Side-chain changes in a minibinder against a bacterial HIT domain-containing protein

Target, a bacterial HIT domain-containing protein: MGVIADFVSAANAGELPRAVCRLESGWVVLGDPQVLPGYCVLLADPVVGTLNDLRGDRRAAYLADMARVGDAVLAVTGCVRVNYGILGNVAPELHAHVFPRYADEPDDLRLKAVWHYEWNVAPPFAEAEHGALRDRLRAELVDPPS

Starting minibinder: GDDDDDTLYFLRQMRFDFIFVASYQRNGKGDEDFKELMSDMSDVVDNSKGKSIEEVYDEMQELFDDYMEKR

A model of the two together, with the target as the first chain:
């Protein structure tokens, strides 16, 4: 049983506090830890192994939803760019990471992939600290301004 | 390029993947154990010189398994 399937099951059951909202192709959740504020993940539901297991309208919907998450992150956080990552080497079920990148990131990290950050000091998800951000992202994705 | 730079990039990505998977179990709880896991994974990367990628993966897998068992 895969961990992405476990995340999706918890989100469908309303048992994942960092769940942002449901989109056509799956669940948007806040990443944990919040290595950069606004880091999100789009979890595919139904769960599939890879992006290439989706075809036609389902693939198009997933990629469009991933971009919609990026749009919401841009709107809510004031980041200057979004990095997208679809990996799967350790968790081999489709999920897309959506990382905001900020102009004020440290000079030795700003031009590098996010995994170069010091993860041992990254803030874990916490309702008191990140709940408002989740709620703003939810509002942006559910009812975006024209 | 430098083999150490390419290897370090991959190991940092692997660490990220394990931490992402482990985050499912915490569900907003157990911050100290989760921070300890993140620190231990970072130590594995920092002490990886001279180890094969398989050896490092096995070390991360053991840390991950210990964390998940406690949860």
């Amino acid at each position: 049983m895969g961990v992405i399937a476990d995340f999706v099951s918890a989100a469908n059951a309303g048992e994942l506090p960092r769940a942002v909202c449901r989109l056509e192709s799956g669940w948007v959740v806040l990443g944990d830890p919040q290595v950069l504020p606004g880091y999100c993940v789009l979890l595919a539901d139904p769960v599939v192994g890879t992006l290439n297991d989706l075809r036609g309208d389902r693939r198009a919907a997933y990629l469009a939803d991933m971009a919609r998450v990026g749009d919401a992150v841009l709107a809510v956080t004031g980041c200057v760019r979004v990095n997208y990552g679809i990996l799967g080497n350790v968790a081999p079920e489709l999920h897309a990471h959506v990382f905001p990148r900020y102009a004020d990131e440290p000079d030795d990290l700003r031009l590098k992939a996010v995994w170069h950050y010091e993860w041992n000091v990254a803030p874990p998800f916490a309702e008191a600290e990140h709940g408002a951000l989740r709620d703003r992202l939810r509002a942006e994705l559910v009812d975006p301004p024209s | 390029g430098d083999d150490d730079d390419d290897t370090l990039y991959f190991l940092r990505q692997m660490r990220f993947d394990f931490i992402f998977v482990a985050s499912y179990q915490r569900n907003g709880k157990g911050d100290e154990d989760f921070k300890e896991l993140m620190s231990d994974m970072s130590d594995v990367v920092d002490n990886s010189k001279g180890k094969s990628i398989e050896e490092v993966y096995d070390e991360m897998q053991e840390l991950f398994d210990d964390y998940m068992e406690k949860r």

All structures and binding effects described here were predicted by computation, and none was measured.

The first candidate changed Q to E at position 13, in the binder's first helix, where the glutamine lay against the target's L87 and W115. It was predicted to bind worse than the starting design, which remained the baseline. The glutamate touched the same residues, so the likely cost was placing a charge beside nonpolar side chains.

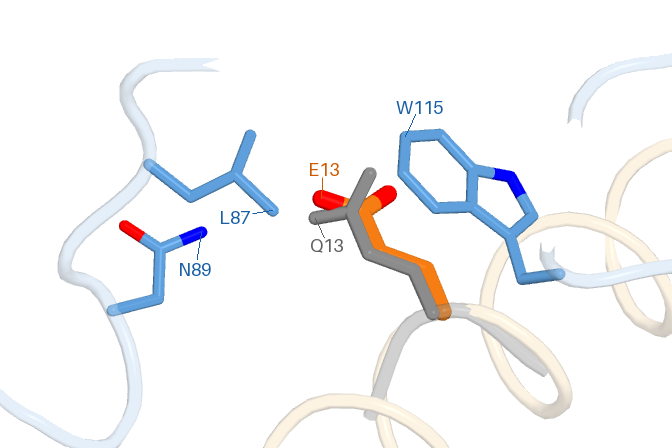
Q to E at position 13, with the old side chain in gray, the new one in orange and the target's L87, N89 and W115 in blue. Dashes in these pictures mark polar contacts in a single prediction; some don't hold up in repeat predictions, and the text doesn't count them.

The next candidate combined F to Y at position 20, K to M at 35 and S to F at 42. F20 sat among the target's I4, F7, V41, H95 and H97, while K35 and S42, in the second helix, touched its P124 and N120, respectively. The set was predicted to weaken binding greatly, and no reliable complex emerged. A hydroxyl may fit poorly in the largely nonpolar pocket around position 20, though any of the changes could have been responsible.

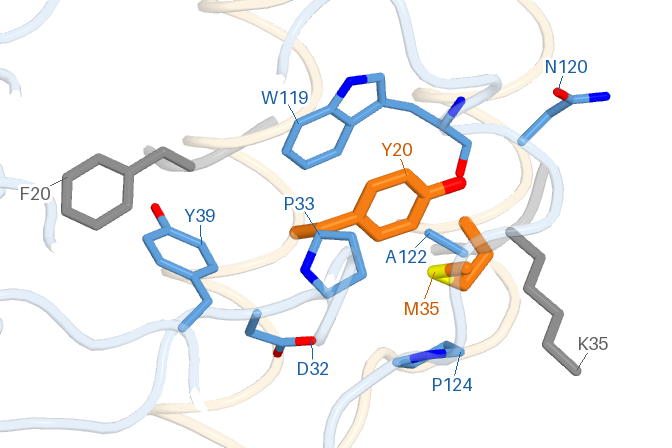
F to Y at position 20 and K to M at 35, laid onto the earlier pose, near target residues including Y39, W119 and P124.

Q to Y at position 25 replaced a first-helix residue with no consistent target contact. This candidate scored about level with the baseline and was not kept. The tyrosine touched the target's V3 and hydrogen-bonded to its D6, but the binder's S23 lost a backbone hydrogen bond to target R18, perhaps offsetting the gain.

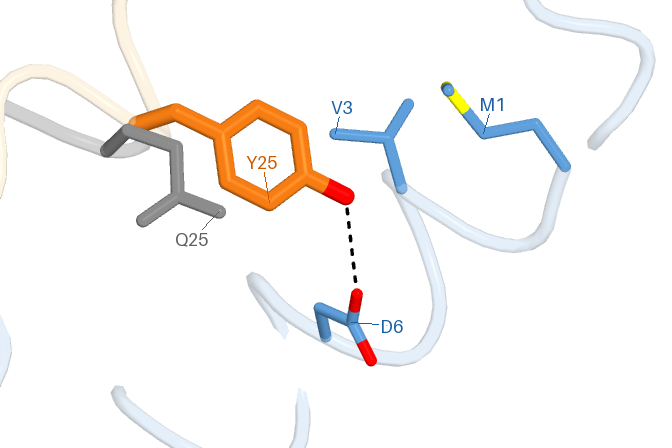
Q to Y at position 25, beside the target's M1, V3 and D6.

D to I at position 17, R to L at 26 and S to H at 42 came together. D17 had touched the target's V90, and S42 its N120, while R26 formed a salt bridge with target D32 and a hydrogen bond to the backbone of target F125. Affinity was expected to fall sharply, and the binder could not be placed with confidence. Leucine can make neither of the arginine's polar interactions, a plausible but untested part of the explanation.

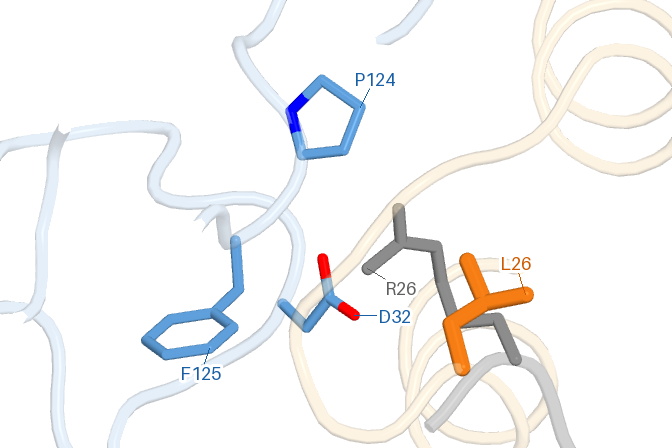
R to L at position 26, laid onto the earlier pose, with the target's D32, P124 and F125.

Another candidate changed D to E at position 17, S to N at 39 and S to Q at 42. The aspartate rested on the target's V90, S39 grazed its N120, and S42 lay against that same asparagine. The combination was predicted to strengthen binding and became the baseline. E17 reached the target's L87 and N89, hydrogen-bonding to the N89 side chain and the backbone of N89 and V90. The binder's N39 hydrogen-bonded to target N120, which Q42 still touched. Longer side chains probably brought polar groups within reach of partners, although the individual contributions were not separated.

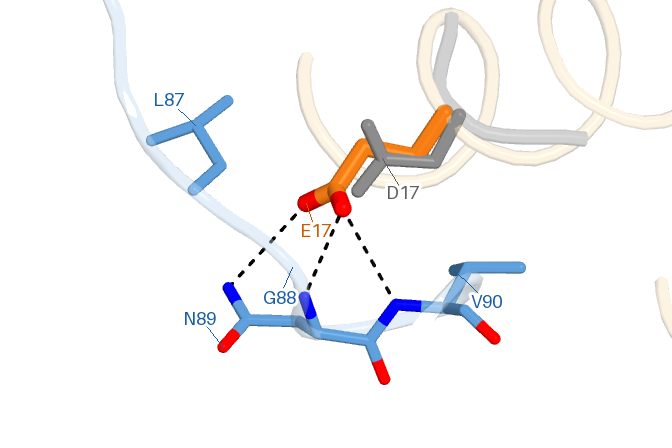
D to E at position 17, with the target's L87, G88, N89 and V90.

E to T at position 17 was paired with I to L at 19. The glutamate held the target's loop around N89, and the isoleucine leaned on its W119. The pair scored far below the baseline and gave no dependable binding geometry. Threonine is probably too short to reproduce the loop hydrogen bonds, and the altered branching at 19 may also have mattered.

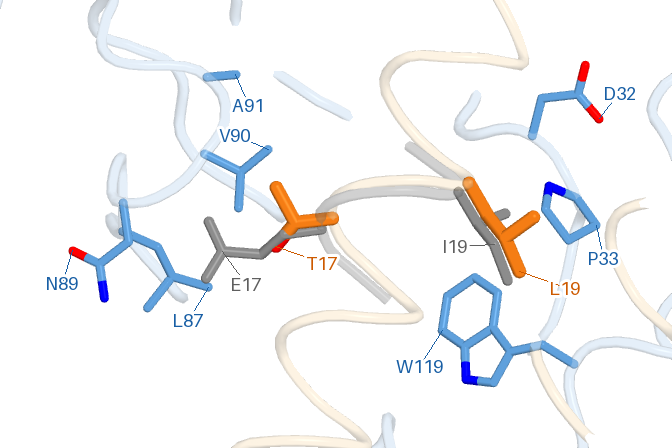
E to T at position 17 and I to L at 19, near target residues including N89, V90 and W119.

Next came K to R at position 35, where the lysine touched the target's P124, and M to K at 68, a third-helix site without lasting target contact. The candidate was expected to enhance affinity, and both changes were carried forward. R35 stayed against P124 and added hydrogen bonds to the target backbone at N120 and A122, while K68 remained off the interface. Arginine's several hydrogen-bond donors suit exposed backbone carbonyls, making it the likelier contributor, though it was not tested alone.

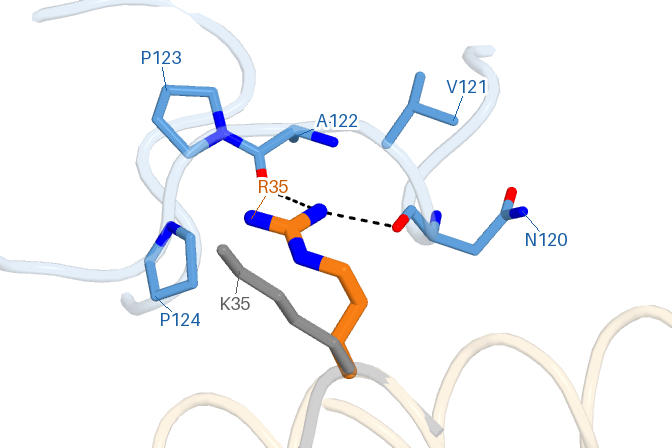
K to R at position 35, alongside the target segment from N120 to P124.

Y to E at position 24 removed a ring that, in this baseline, touched the target's F7, R18, V29 and L43. Predicted binding was essentially unchanged, and the tyrosine stayed. E24 lay against the target's V3, D6 and F7, close to the like charge of D6. The binder's R12 gained a hydrogen bond to target H116, while its R35 lost those to the target backbone. The ring at 24 thus appeared dispensable.

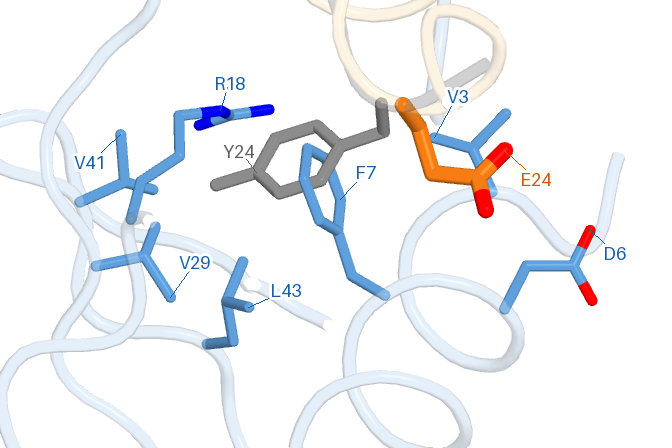
Y to E at position 24, among target residues including V3, D6, F7 and R18.

The following candidate changed F to H at position 16, E to Y at 17 and Y to A at 24. F16 nestled among the target's L87, H97, F99, W115 and W119, E17 bonded to its loop from G88 to V90, and Y24 covered the patch around its F7. The result was predicted to bind much worse. H16 lost L87 and F99, Y17 touched V90 and A91 without hydrogen bonding, and A24 retained only F7. Since position 24 had tolerated glutamate, the more polar ring at 16 and the missing bonds at 17 were the stronger suspects.

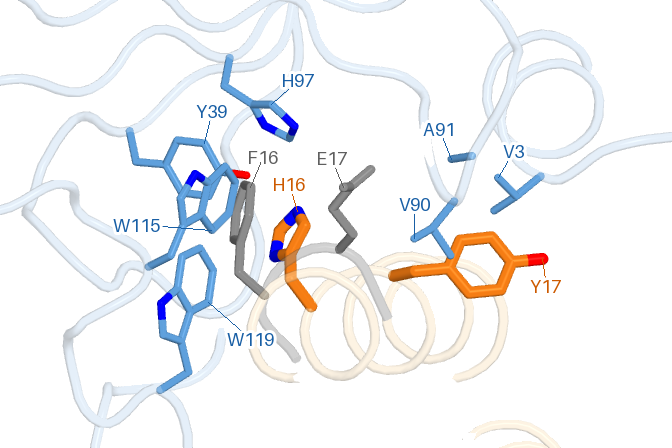
F to H at position 16 and E to Y at 17, with target residues including V90, A91, H97, W115 and W119.

Q to Y at position 25 was then tried on the current baseline, where the glutamine only brushed the target's V3, D6 and F7. The change was predicted to strengthen binding and was retained. Y25 settled against V3, and the binder's R26 gained packing against target D32, while its Q42 left target N120. Covering the nonpolar valine with a ring probably helped. The same change had been neutral earlier, so its value seemed to depend on the rest of the binder.

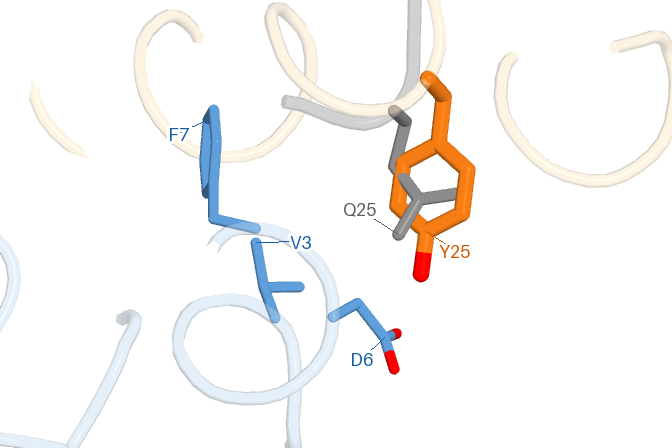
Q to Y at position 25, beside the target's V3, D6 and F7.

R to G at position 26, F to L at 34 and R to V at 35 were made together. R26 bonded to the target's D32 and F125, F34 lay over its D32, P33 and P124, and R35 bonded to its N120 backbone. They were expected to reduce affinity severely. G26 made no consistent contact, and L34 and V35 touched only P124. Losing the salt bridge, hydrogen bonds and aromatic cover at once probably loosened this side of the interface.

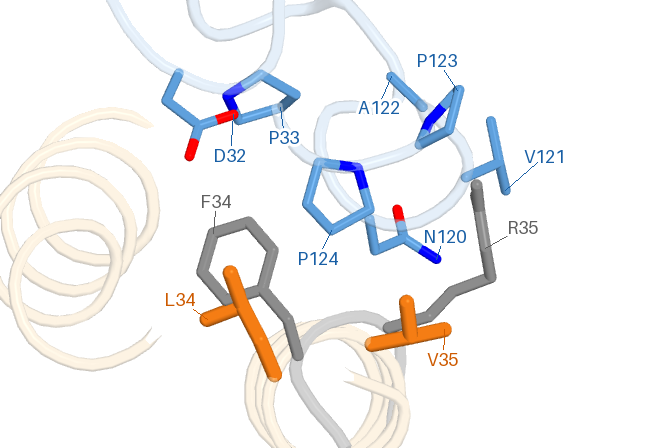
R to V at position 35 and F to L at 34, near target residues including D32, P33, N120 and P124.

A further candidate joined R to I at position 12 with F to M at 34. The arginine lay along the target's W115 and H116, and the phenylalanine against its D32, P33 and P124. It scored far below the baseline. I12 kept both partners, but M34 had no stable contact, and the binder's Y9 lost target A113 and W115. A flexible methionine may substitute poorly for a flat ring against prolines, though the change at 12 could share the blame.

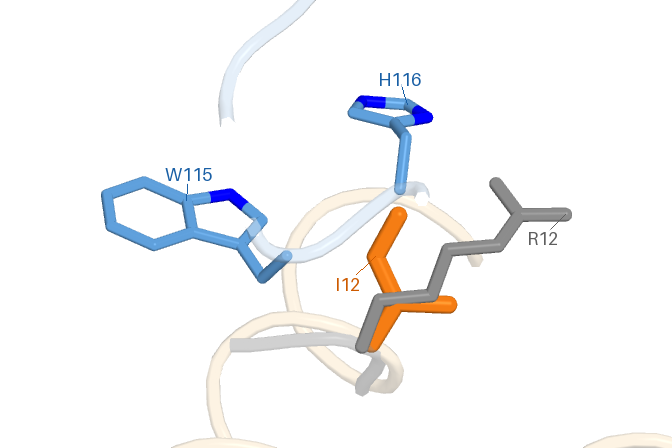
R to I at position 12, with the target's W115 and H116.

M to A at position 38 shortened a second-helix side chain that touched the target's P33 and N120. On its own, this was predicted to weaken binding. Alanine kept N120 but no longer reached P33, and the binder's E17 and R26 also lost some contacts. The methionine probably filled space between the two proteins that a methyl group could not.

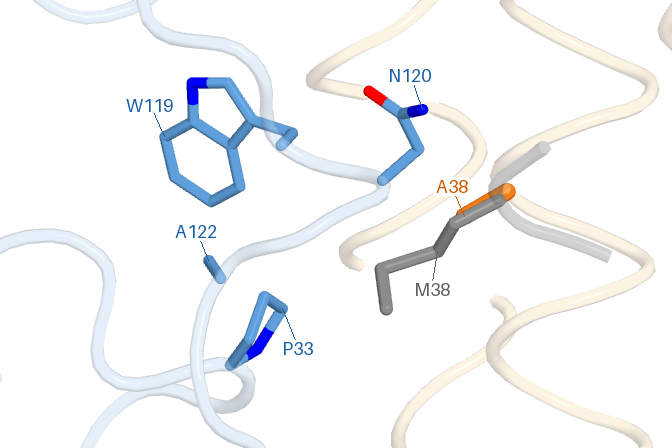
M to A at position 38, among the target's P33, W119, N120 and A122.

E to S at position 17 and R to N at 35 replaced the residues bonded to the target's N89 loop and N120 backbone, respectively. A large drop in affinity was predicted. S17 merely touched V90, N35 had no regular partner, and the binder's F34 lost target D32 and P124. Both replacements were polar, which suggested that reach mattered as well as the ability to hydrogen-bond.

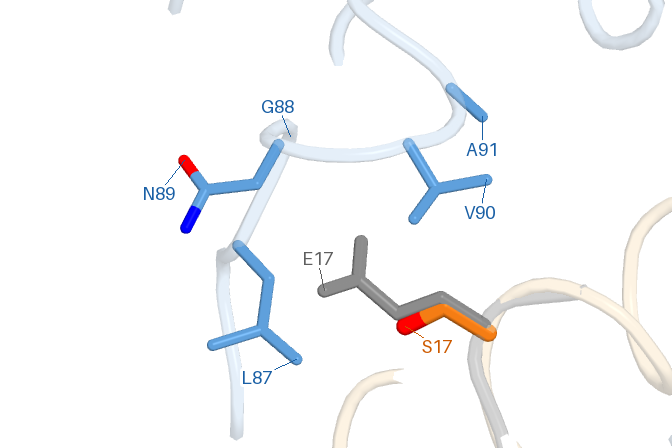
E to S at position 17, beside the target loop from L87 to A91.

M to H at position 14 altered a first-helix residue that only skimmed the target's V90. The candidate was predicted to bind far worse. H14 made marginal contact with target N89, and the binder's E17 lost its hydrogen bond to target G88. These small shifts did not explain so large an effect. The methionine may have supported the binder's own fold.

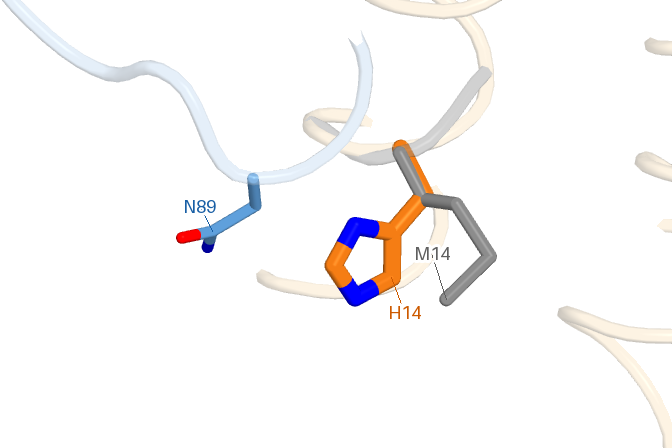
M to H at position 14, near the target's N89.

R to E at position 15, F to M at 16 and V to F at 21 formed another set. R15 hydrogen-bonded to the target backbone at W115 and Y117, F16 occupied the neighboring aromatic pocket, and V21 touched the target's V3, V90 and A91. The set was expected to reduce affinity greatly. E15 lost steady contact, and M16 no longer met L87 or F99. F21 additionally reached the target's M1 and H95, while the binder's E17 shifted from G88 and N89 toward H95 and H97. Glutamate cannot donate hydrogen bonds as arginine does, and the bulk at 21 may have displaced the helix.

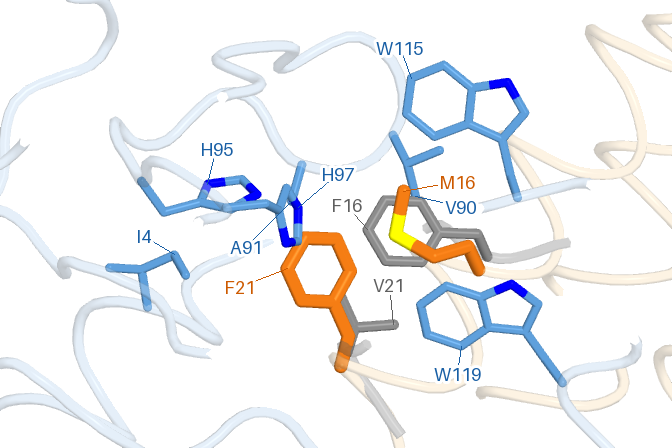
F to M at position 16 and V to F at 21, with target residues including V90, H95, H97 and W115.

V to L at position 21 accompanied R to W at 35. The valine sat against the target's V3, V90 and A91, and the arginine bonded to its N120 backbone. This candidate scored below the baseline. L21 lost V90, W35 traded the hydrogen bond for packing on target V121 and P124, and the binder's E17 lost bonds to the target's G88 and N89 backbone. The new nonpolar contacts apparently did not repay these losses.

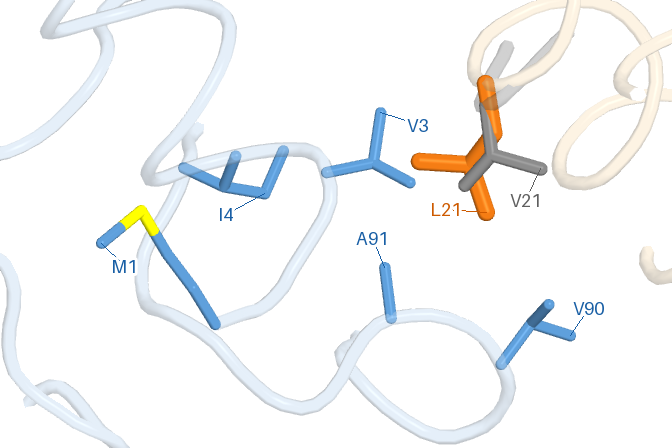
V to L at position 21, among target residues including V3, V90 and A91.

Tyrosines entered through Q to Y at position 13 and R to Y at 26. Q13 touched the target's L87 and W115, while R26 bonded to its D32 and F125. Together they were predicted to weaken binding markedly. Y13 added target N89, but the binder's F16 and E17 both lost target L87, and Y26 retained only target P124. Crowding at 13 and the missing salt bridge at 26 were both plausible causes.

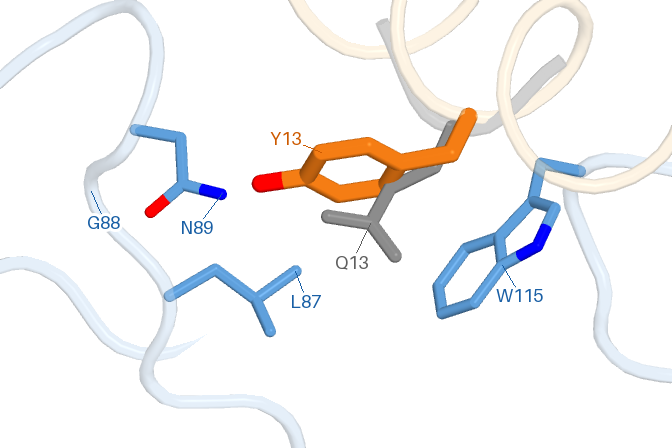
Q to Y at position 13, with the target's L87, G88, N89 and W115.

The best design overall carried D to E at position 17, Q to Y at 25, K to R at 35, S to N at 39, S to Q at 42 and M to K at 68. It was predicted to bind far better than the starting design, with a confidently modelled interface.

Final minibinder: GDDDDDTLYFLRQMRFEFIFVASYYRNGKGDEDFRELMNDMQDVVDNSKGKSIEEVYDEMQELFDDYKEKR

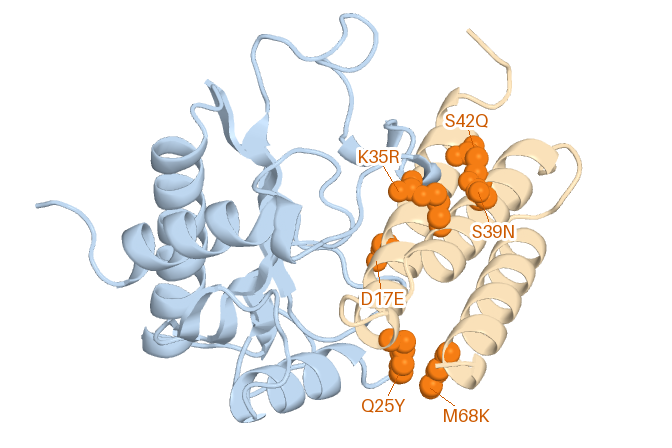
The final complex, with the target in pale blue, the binder in pale orange and the side chains that differ from the start as orange spheres.

The predictions favored a binder with phenylalanines at 16 and 20, filling the target's pockets around W115 and F7, and another at 34 against its P33 and P124. They also favored long polar side chains: glutamate at 17 for the target's G88 to V90 loop, arginine at 26 for its D32 and F125, and arginines at 15 and 35 for its backbone near W115 and N120, with asparagine at 39 also bonding to N120. Most of these preferences rested on combined changes and remained inferences. Single changes supported tyrosine at 25 in the improved background, methionine at 14 and 38, and neutral glutamine at 13, while position 24 tolerated glutamate. On this evidence, the changes to avoid were shortening the hydrogen-bonding side chains, replacing the phenylalanines, enlarging the valine at 21 and placing a negative charge beside the target's L87 and W115 at position 13.